Side-chain swaps in a nanobody against a Trm112p-like protein

The target was a Trm112p-like protein from Eutetramitia.

Target sequence: MRLLVHNMMCCLKCESFPLKIEATEVENEEQDENKEFILNVLQRIDYDALKSAASNLSIEGLPESLPENVGENEAAMKSLHKLLLELQVRNGELVCTNPSCGRRYPIKDRIPNMVLRDDEVSELKK

Starting nanobody, numbered sequentially along the chain: EVQLVESGGGLVQAGGSLRLSCAASGSISDENILRWYRQAPGKQRELVASIYMFDITEYVDSVKGRFTISRDNAENTLYLQMNSLKPEDTAVYYCWDLTRRRGISEYWGQGTQVTVSS

Co-folded model of the target and the binder:
């Protein structure tokens, strides 16, 4: 799972956002630099949720806030490149942080695969 | 309410191709998570493919290199191109739409049957 994908997801039951990441396997896939893509992504994501995801994965180096000139900060851009382009959560779970919910969504082979049981399908029909 | 209508299913011989379409009655954009699921008889519904913002795609290993998910936001349509079909791909295929971080707006299509004969 890419952290960009994590940033798009909420709990399907209670809409809590972001989901907590409980990773069992994390990998990095080397990628070419793409500053323009990173800057475009930063305009469209929830940065607090990205910081939360980095914290769940014990990854440091993100600034507390995004300045207008973040593209000129080499250290921040290096950390963002790693987190947005190279990092994959291969296996683990996404966990709803709502104490009354706690629903879990498996991550298998880089995919947050929310497989519904037959009894859960009736909840989603009109 | 958004309605999703799948089409393009049918009977095909092994090694053949099909293209599934999912027409949405509402707007779709890269703010939506769009997926194809499938359900074979006697099995649970399983993920096949996902498309996210920036056209980032993900596939289950069993379909990688054979299936391609795509979308046309102007036509409010999701696609699944299925090549090199196998009898194991026989299932009802469902499209799925989730609006990013805006209230629960999860929508399912009614499904289209795909049958792959040996």
């Amino acid at each position: 799972m890419r952290l960009l994908v994590h940033n798009m997801m909420c709990c399907l039951k209670c809409e809590s956002f972001p989901l907590k990441i409980e990773a069992t396997e994390v990998e990095n896939e080397e990628q070419d630099e793409n500053k323009e893509f990173i800057l475009n992504v930063l305009q469209r994501i929830d940065y607090d949720a990205l910081k939360s995801a980095a914290s769940n994965l014990s990854i440091e180096g993100l600034p507390e806030s995004l300045p207008e000139n973040v593209g000129e900060n080499e250290a921040a851009m290096k950390s963002l490149h790693k987190l947005l382009l190279e990092l994959q959560v291969r296996n683990g779970e996404l966990v709803c942080t709502n104490p009354s919910c706690g629903r879990r969504y498996p991550i298998k082979d880089r995919i947050p695969n929310m497989v519904l049981r037959d009894d859960e399908v009736s909840e989603l029909k009109k | 309410e958004v309605q999703l209508v799948e089409s393009g299913g049918g009977l095909v011989q092994a090694g053949g191709s099909l293209r599934l379409s999912c027409a949405a009655s509402g707007s779709i954009s890269d703010e939506n998570i769009l997926r194809w699921y499938r359900q074979a008889p006697g099995k649970q519904r399983e993920l096949v493919a996902s498309i996210y913002m920036f056209d980032i795609t993900e596939y289950v290993d069993s379909v990688k290199g054979r299936f391609t998910i795509s979308r046309d936001n102007a036509e409010n349509t999701l696609y699944l191109q299925m090549n090199s079909l196998k009898p194991e791909d026989t299932a009802v295929y469902y499209c799925w739409d989730l609006t990013r971080r805006r209230g629960i707006s999860e929508y399912w299509g009614q499904g289209t049957q795909v049958t792959v004969s040996s």

All structures and binding effects described here were computed, and none was measured.

Step 1 changed the binder's tyrosine 52 to glutamate and glycine 103 to aspartate. Tyr52, in CDR2, lay against target Val5 and Met8, while Gly103, in CDR3, grazed target Glu15. Predicted affinity decreased relative to the parent sequence. Glu52 kept Val5 but lost Met8, and Asp103 found no lasting partner. A charge beside nonpolar residues, or an acid near Glu15, could have been responsible.

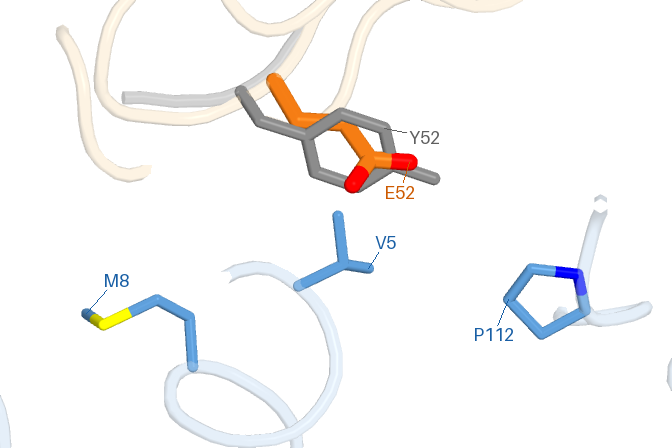
Tyrosine 52 to glutamate near target Val5, Met8 and Pro112, with the old side chain gray, the new one orange and target residues blue. Only one of the repeated predictions is pictured each time, with dashes for its possible hydrogen bonds; the text goes by what most predictions agree on, which may be fewer bonds.

Step 2 changed glutamate 31 to aspartate and tyrosine 52 to tryptophan. Glu31, in CDR1, formed a salt bridge with target Arg44, and Tyr52 covered target Val5 and Met8. The computed result was a loss of binding. The shorter Asp31 missed Arg44, while Trp52 additionally reached target Met9, Pro112 and Met114. Either swap might have carried the cost.

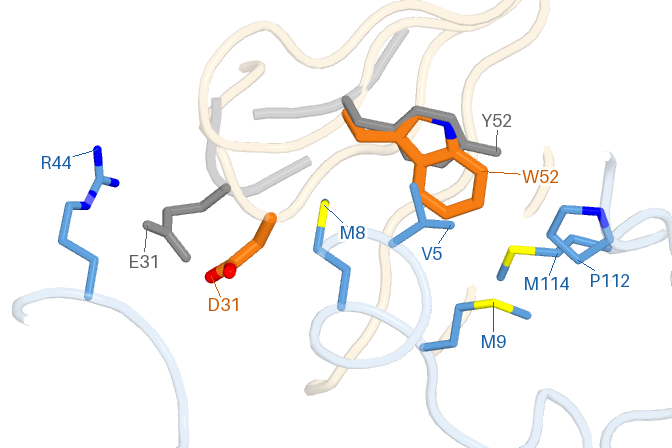
Tyrosine 52 to tryptophan and glutamate 31 to aspartate, with target Val5, Met8 and Arg44.

Step 3 changed glutamate 31 to glycine, removing the acid paired with target Arg44. The effect on predicted binding was neutral, and the parent sequence stayed. Gly31 only brushed target Met8, while binder Arg100 found new contacts at target Asn7, Met9 and Phe17. The salt bridge seemed dispensable, perhaps because binder Asp30 also paired with Arg44.

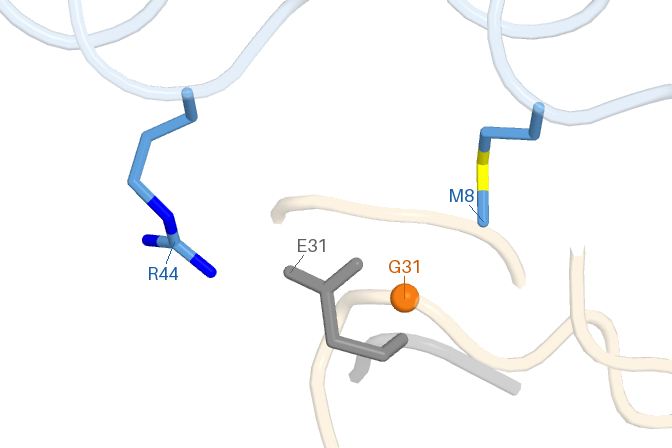
Glutamate 31 to glycine beside target Met8 and Arg44.

Step 4 changed tyrosine 52 to leucine and tyrosine 59 to aspartate. In CDR2, the former rested on target Val5 and Met8, and the latter skimmed target Ile111. The variant was predicted to bind worse than the parent sequence. Leu52 lost Met8, and Asp59 made no stable contact. Nonpolar character alone may have been insufficient at position 52, although the swaps were not separated.

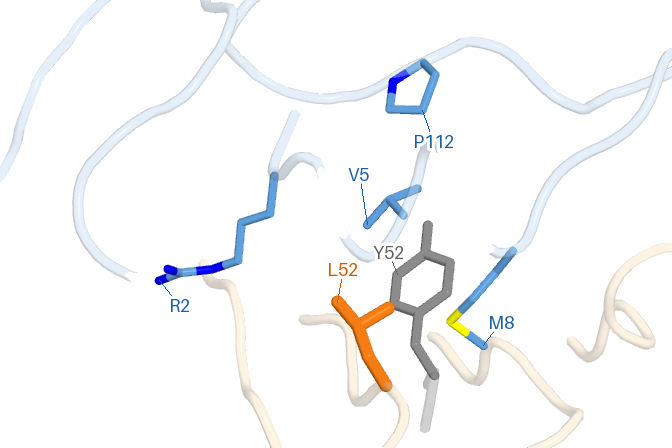
Tyrosine 52 to leucine near target Val5, Met8 and Pro112.

Step 5 changed arginine 35 to lysine. This CDR1 arginine donated a hydrogen bond to the backbone of target Pro112. The swap left the modelled binder about as sticky as before and was not kept. Lys35 only grazed Pro112, suggesting that the bond was not essential here.

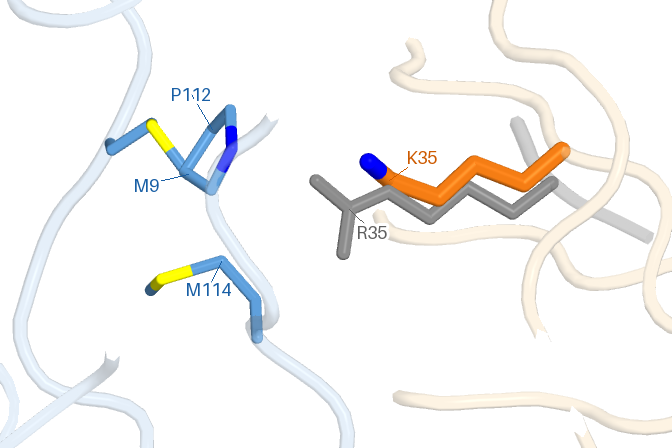
Arginine 35 to lysine near target Met9, Pro112 and Met114.

Step 6 changed arginine 101, a CDR3 residue without a regular target partner, to glycine. Predicted affinity was maintained, and the parent sequence stood. Gly101 lightly touched target Cys10. The arginine had apparently contributed little in this pose.

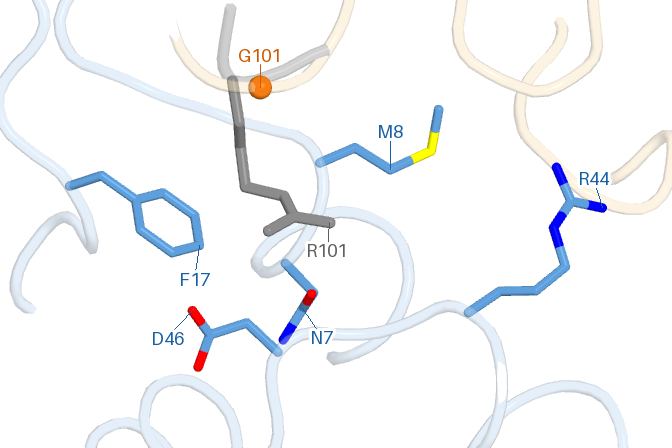
Arginine 101 to glycine, with target Asn7, Met8 and Arg44.

Step 7 changed isoleucine 33, a CDR1 residue nestled against target Met8, to proline. The predicted consequence was a loss of binding. Pro33 scarcely reached Met8, and binder Phe54 lost target Asn40. Proline probably fitted the methionine less well and may have constrained the loop.

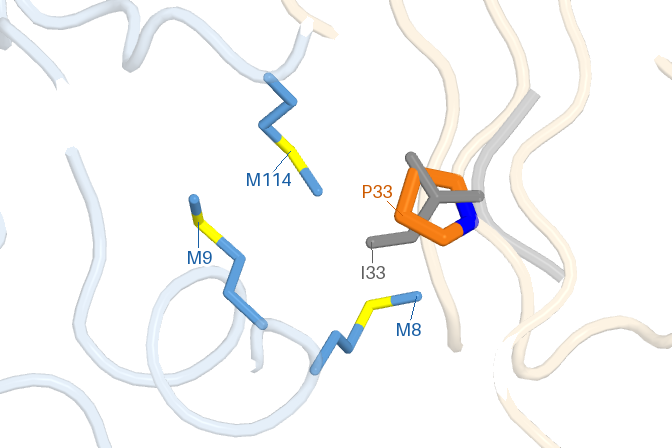
Isoleucine 33 to proline near target Met8, Met9 and Met114.

Step 8 changed only tyrosine 52, the partner of target Val5 and Met8, to tryptophan. The effect on computed binding was a reduction. Trp52 kept those contacts and added target Met114, but its binder neighbors Met53 and Phe54 lost target Arg44 and Asn40, respectively. The larger ring may have displaced CDR2, which could also explain step 2.

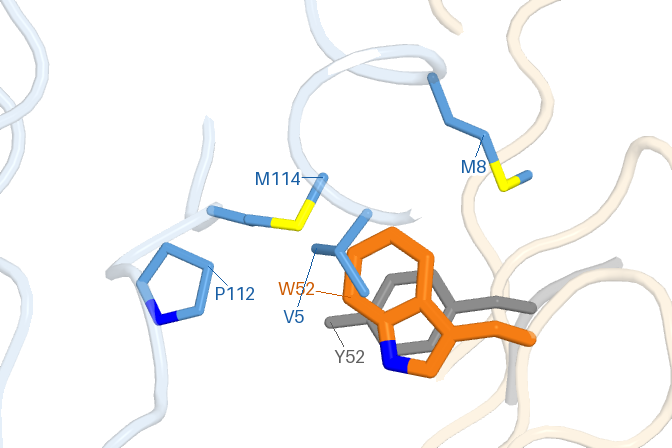
Tyrosine 52 to tryptophan among target Val5, Met8, Pro112 and Met114.

Step 9 changed methionine 53, which lay against target Met8 and Arg44 from CDR2, to glutamate. The variant was predicted to bind about as well as the parent sequence and was set aside. Glu53 kept Met8 and formed a salt bridge with Arg44, but the pose shifted, pulling binder Ile33 and Tyr52 off Met8. The gain and the losses plausibly cancelled.

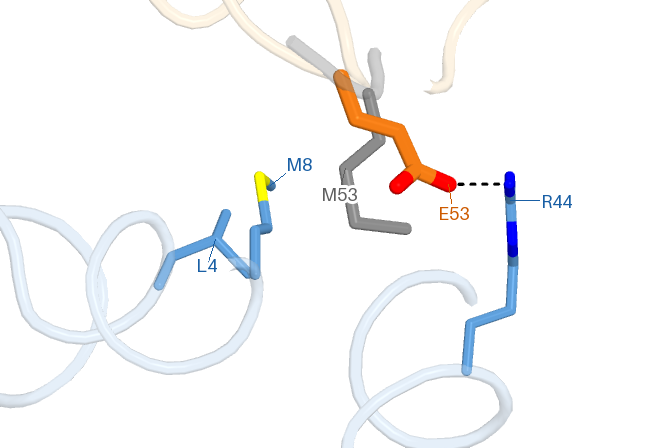
Methionine 53 to glutamate near target Leu4, Met8 and Arg44.

Step 10 changed arginine 101, still without a steady partner, to tyrosine. The swap made the modelled binder stickier, and this became the parent sequence. Tyr101 had no steady partner either, but binder Arg100 moved its hydrogen bond from the backbone of target Arg44 to that of Asn7 and met target Cys10 and Phe17. Any benefit was probably indirect, and similar contacts in step 3 had brought no gain.

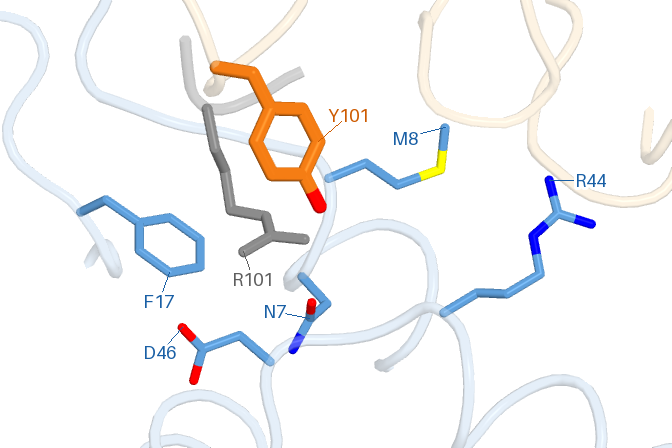
Arginine 101 to tyrosine, with target Asn7, Met8, Phe17 and Arg44.

Step 11 changed threonine 99 to proline, tyrosine 101 back to arginine and glutamate 106 to histidine. Of these CDR3 residues, only Glu106 had a consistent contact, with target Leu12. Predicted affinity increased, and all three swaps were carried forward. In a shifted pose, Arg101 lay against target Met8 and hydrogen-bonded to the backbone of target Arg44, while Pro99 and His106 had no lasting contacts. Proline may have reshaped the loop, but no single swap could be credited.

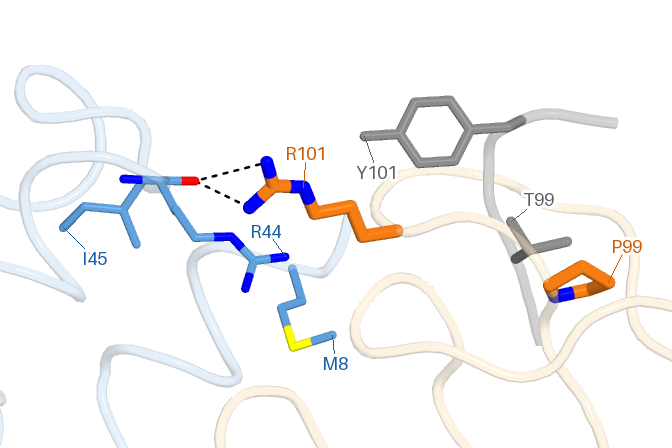
Tyrosine 101 to arginine and threonine 99 to proline, with target Met8, Arg44 and Ile45 and the old binder laid onto the new pose.

Step 12 changed serine 50, a CDR2 residue just within reach of target Ile111, to arginine. The computed result was a loss of binding. Arg50 met target Val5, the pose shifted, and binder Arg35 lost target Pro112 and Met114. The long, charged side chain probably crowded this largely nonpolar patch.

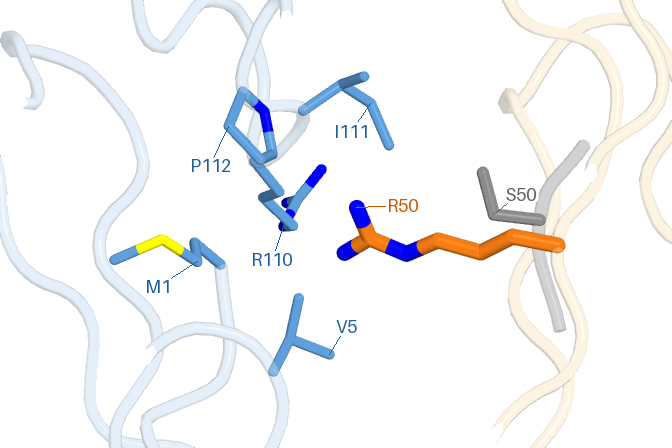
Serine 50 to arginine near target Val5, Arg110, Ile111 and Pro112.

Step 13 changed isoleucine 33 to tryptophan and isoleucine 104 to phenylalanine. Ile33 touched target Met8 and Met114, and Ile104, in CDR3, touched target Leu12 and Glu15. The effect on predicted binding was a large reduction. Phe104 kept the same partners, whereas Trp33 traded Met8 for target Val5 and Met9. Bulk at position 33 was a plausible but unproven cause.

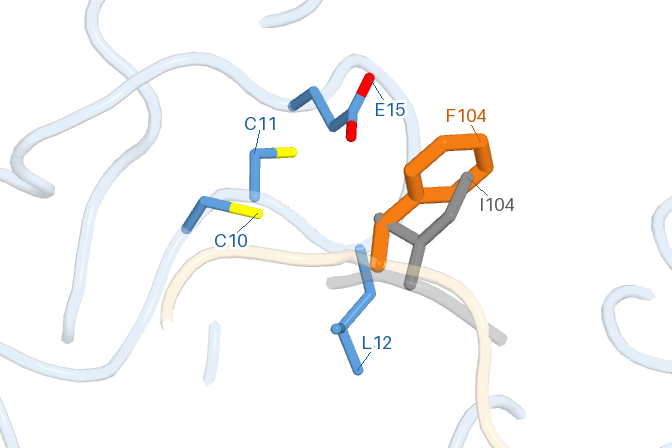
Isoleucine 104 to phenylalanine near target Cys10, Cys11, Leu12 and Glu15.

Step 14 changed asparagine 32 to aspartate and arginine 101 to glycine. Asn32, in CDR1, grazed target Met8, while Arg101 contacted Met8 and the backbone of target Arg44. The variant was predicted to bind better and became the parent sequence. Both new residues only brushed Met8, but binder Arg35 and framework Tyr37 gained hydrogen bonds to target Asn113. Removing a positive charge and adding a negative one near Arg44 may have helped, though glycine alone had been neutral in an earlier background.

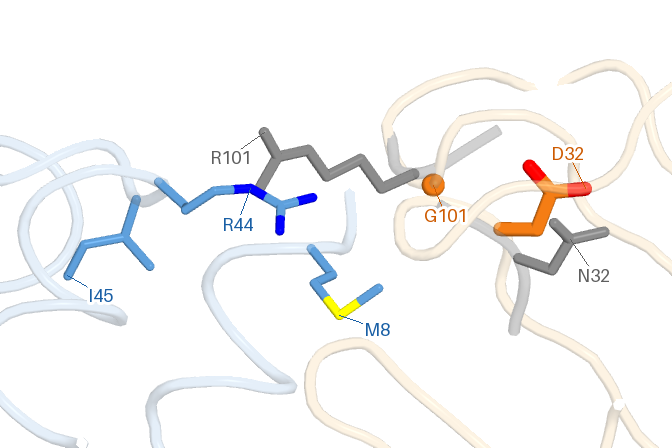
Arginine 101 to glycine and asparagine 32 to aspartate, with target Met8, Arg44 and Ile45.

Step 15 changed tyrosine 52, still against target Val5 and Met8, to phenylalanine. The swap made the modelled binder far less sticky. Phe52 kept both contacts, yet binder Arg35 lost its hydrogen bonds to target Pro112 and Asn113. The hydroxyl may have helped organize this region, although its own contacts did not explain so large an effect.

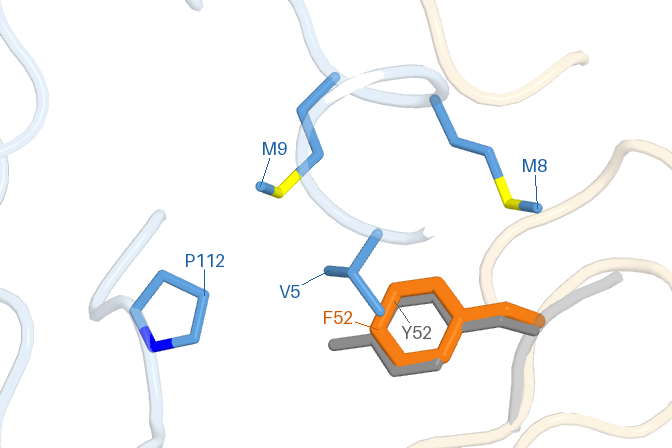
Tyrosine 52 to phenylalanine near target Val5, Met8, Met9 and Pro112.

The best design came from step 14. It differed from the start by Asp32, Pro99, Gly101 and His106, and was predicted to bind far better, with a confidently modelled interface.

Final sequence: EVQLVESGGGLVQAGGSLRLSCAASGSISDEDILRWYRQAPGKQRELVASIYMFDITEYVDSVKGRFTISRDNAENTLYLQMNSLKPEDTAVYYCWDLPRGRGISHYWGQGTQVTVSS

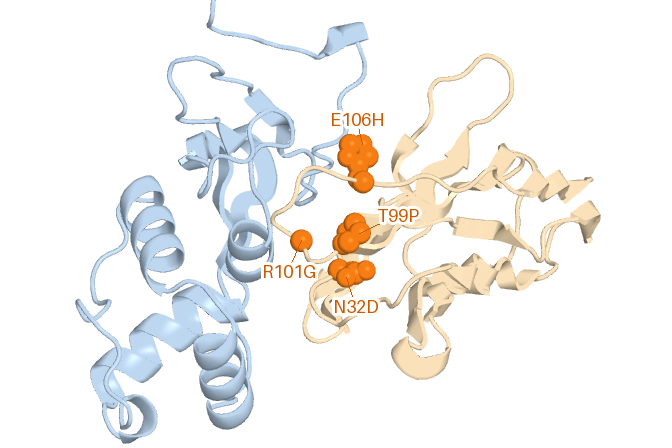
The final complex, with the target pale blue, the binder pale orange and side chains differing from the start as orange spheres.

Overall, the predictions favored close nonpolar cover of the target's Leu4, Val5 and Met8, supplied by binder Ile33, Tyr52, Met53 and Phe54. Position 52 favored tyrosine specifically, since every variant replacing it fared worse. Binder Asp30 and Glu31 paired with target Arg44, although Glu31 was expendable. In the best model, binder Arg35 and Tyr37 hydrogen-bonded to target Asn113, Arg102 to target Asn7 and Met8, and Gln44 to target Arg117. Nonpolar binder residues covered two other target positions, with Leu98 and Ile104 on Leu12, and Trp96 and Trp108 on Val115.

The predictions disfavored proline at binder position 33, arginine at 50, and larger aromatic rings at 33 and 104 together. Every predicted gain involved CDR3 position 101, alone or with other swaps, and the residue it favored appeared to depend on the rest of the loop.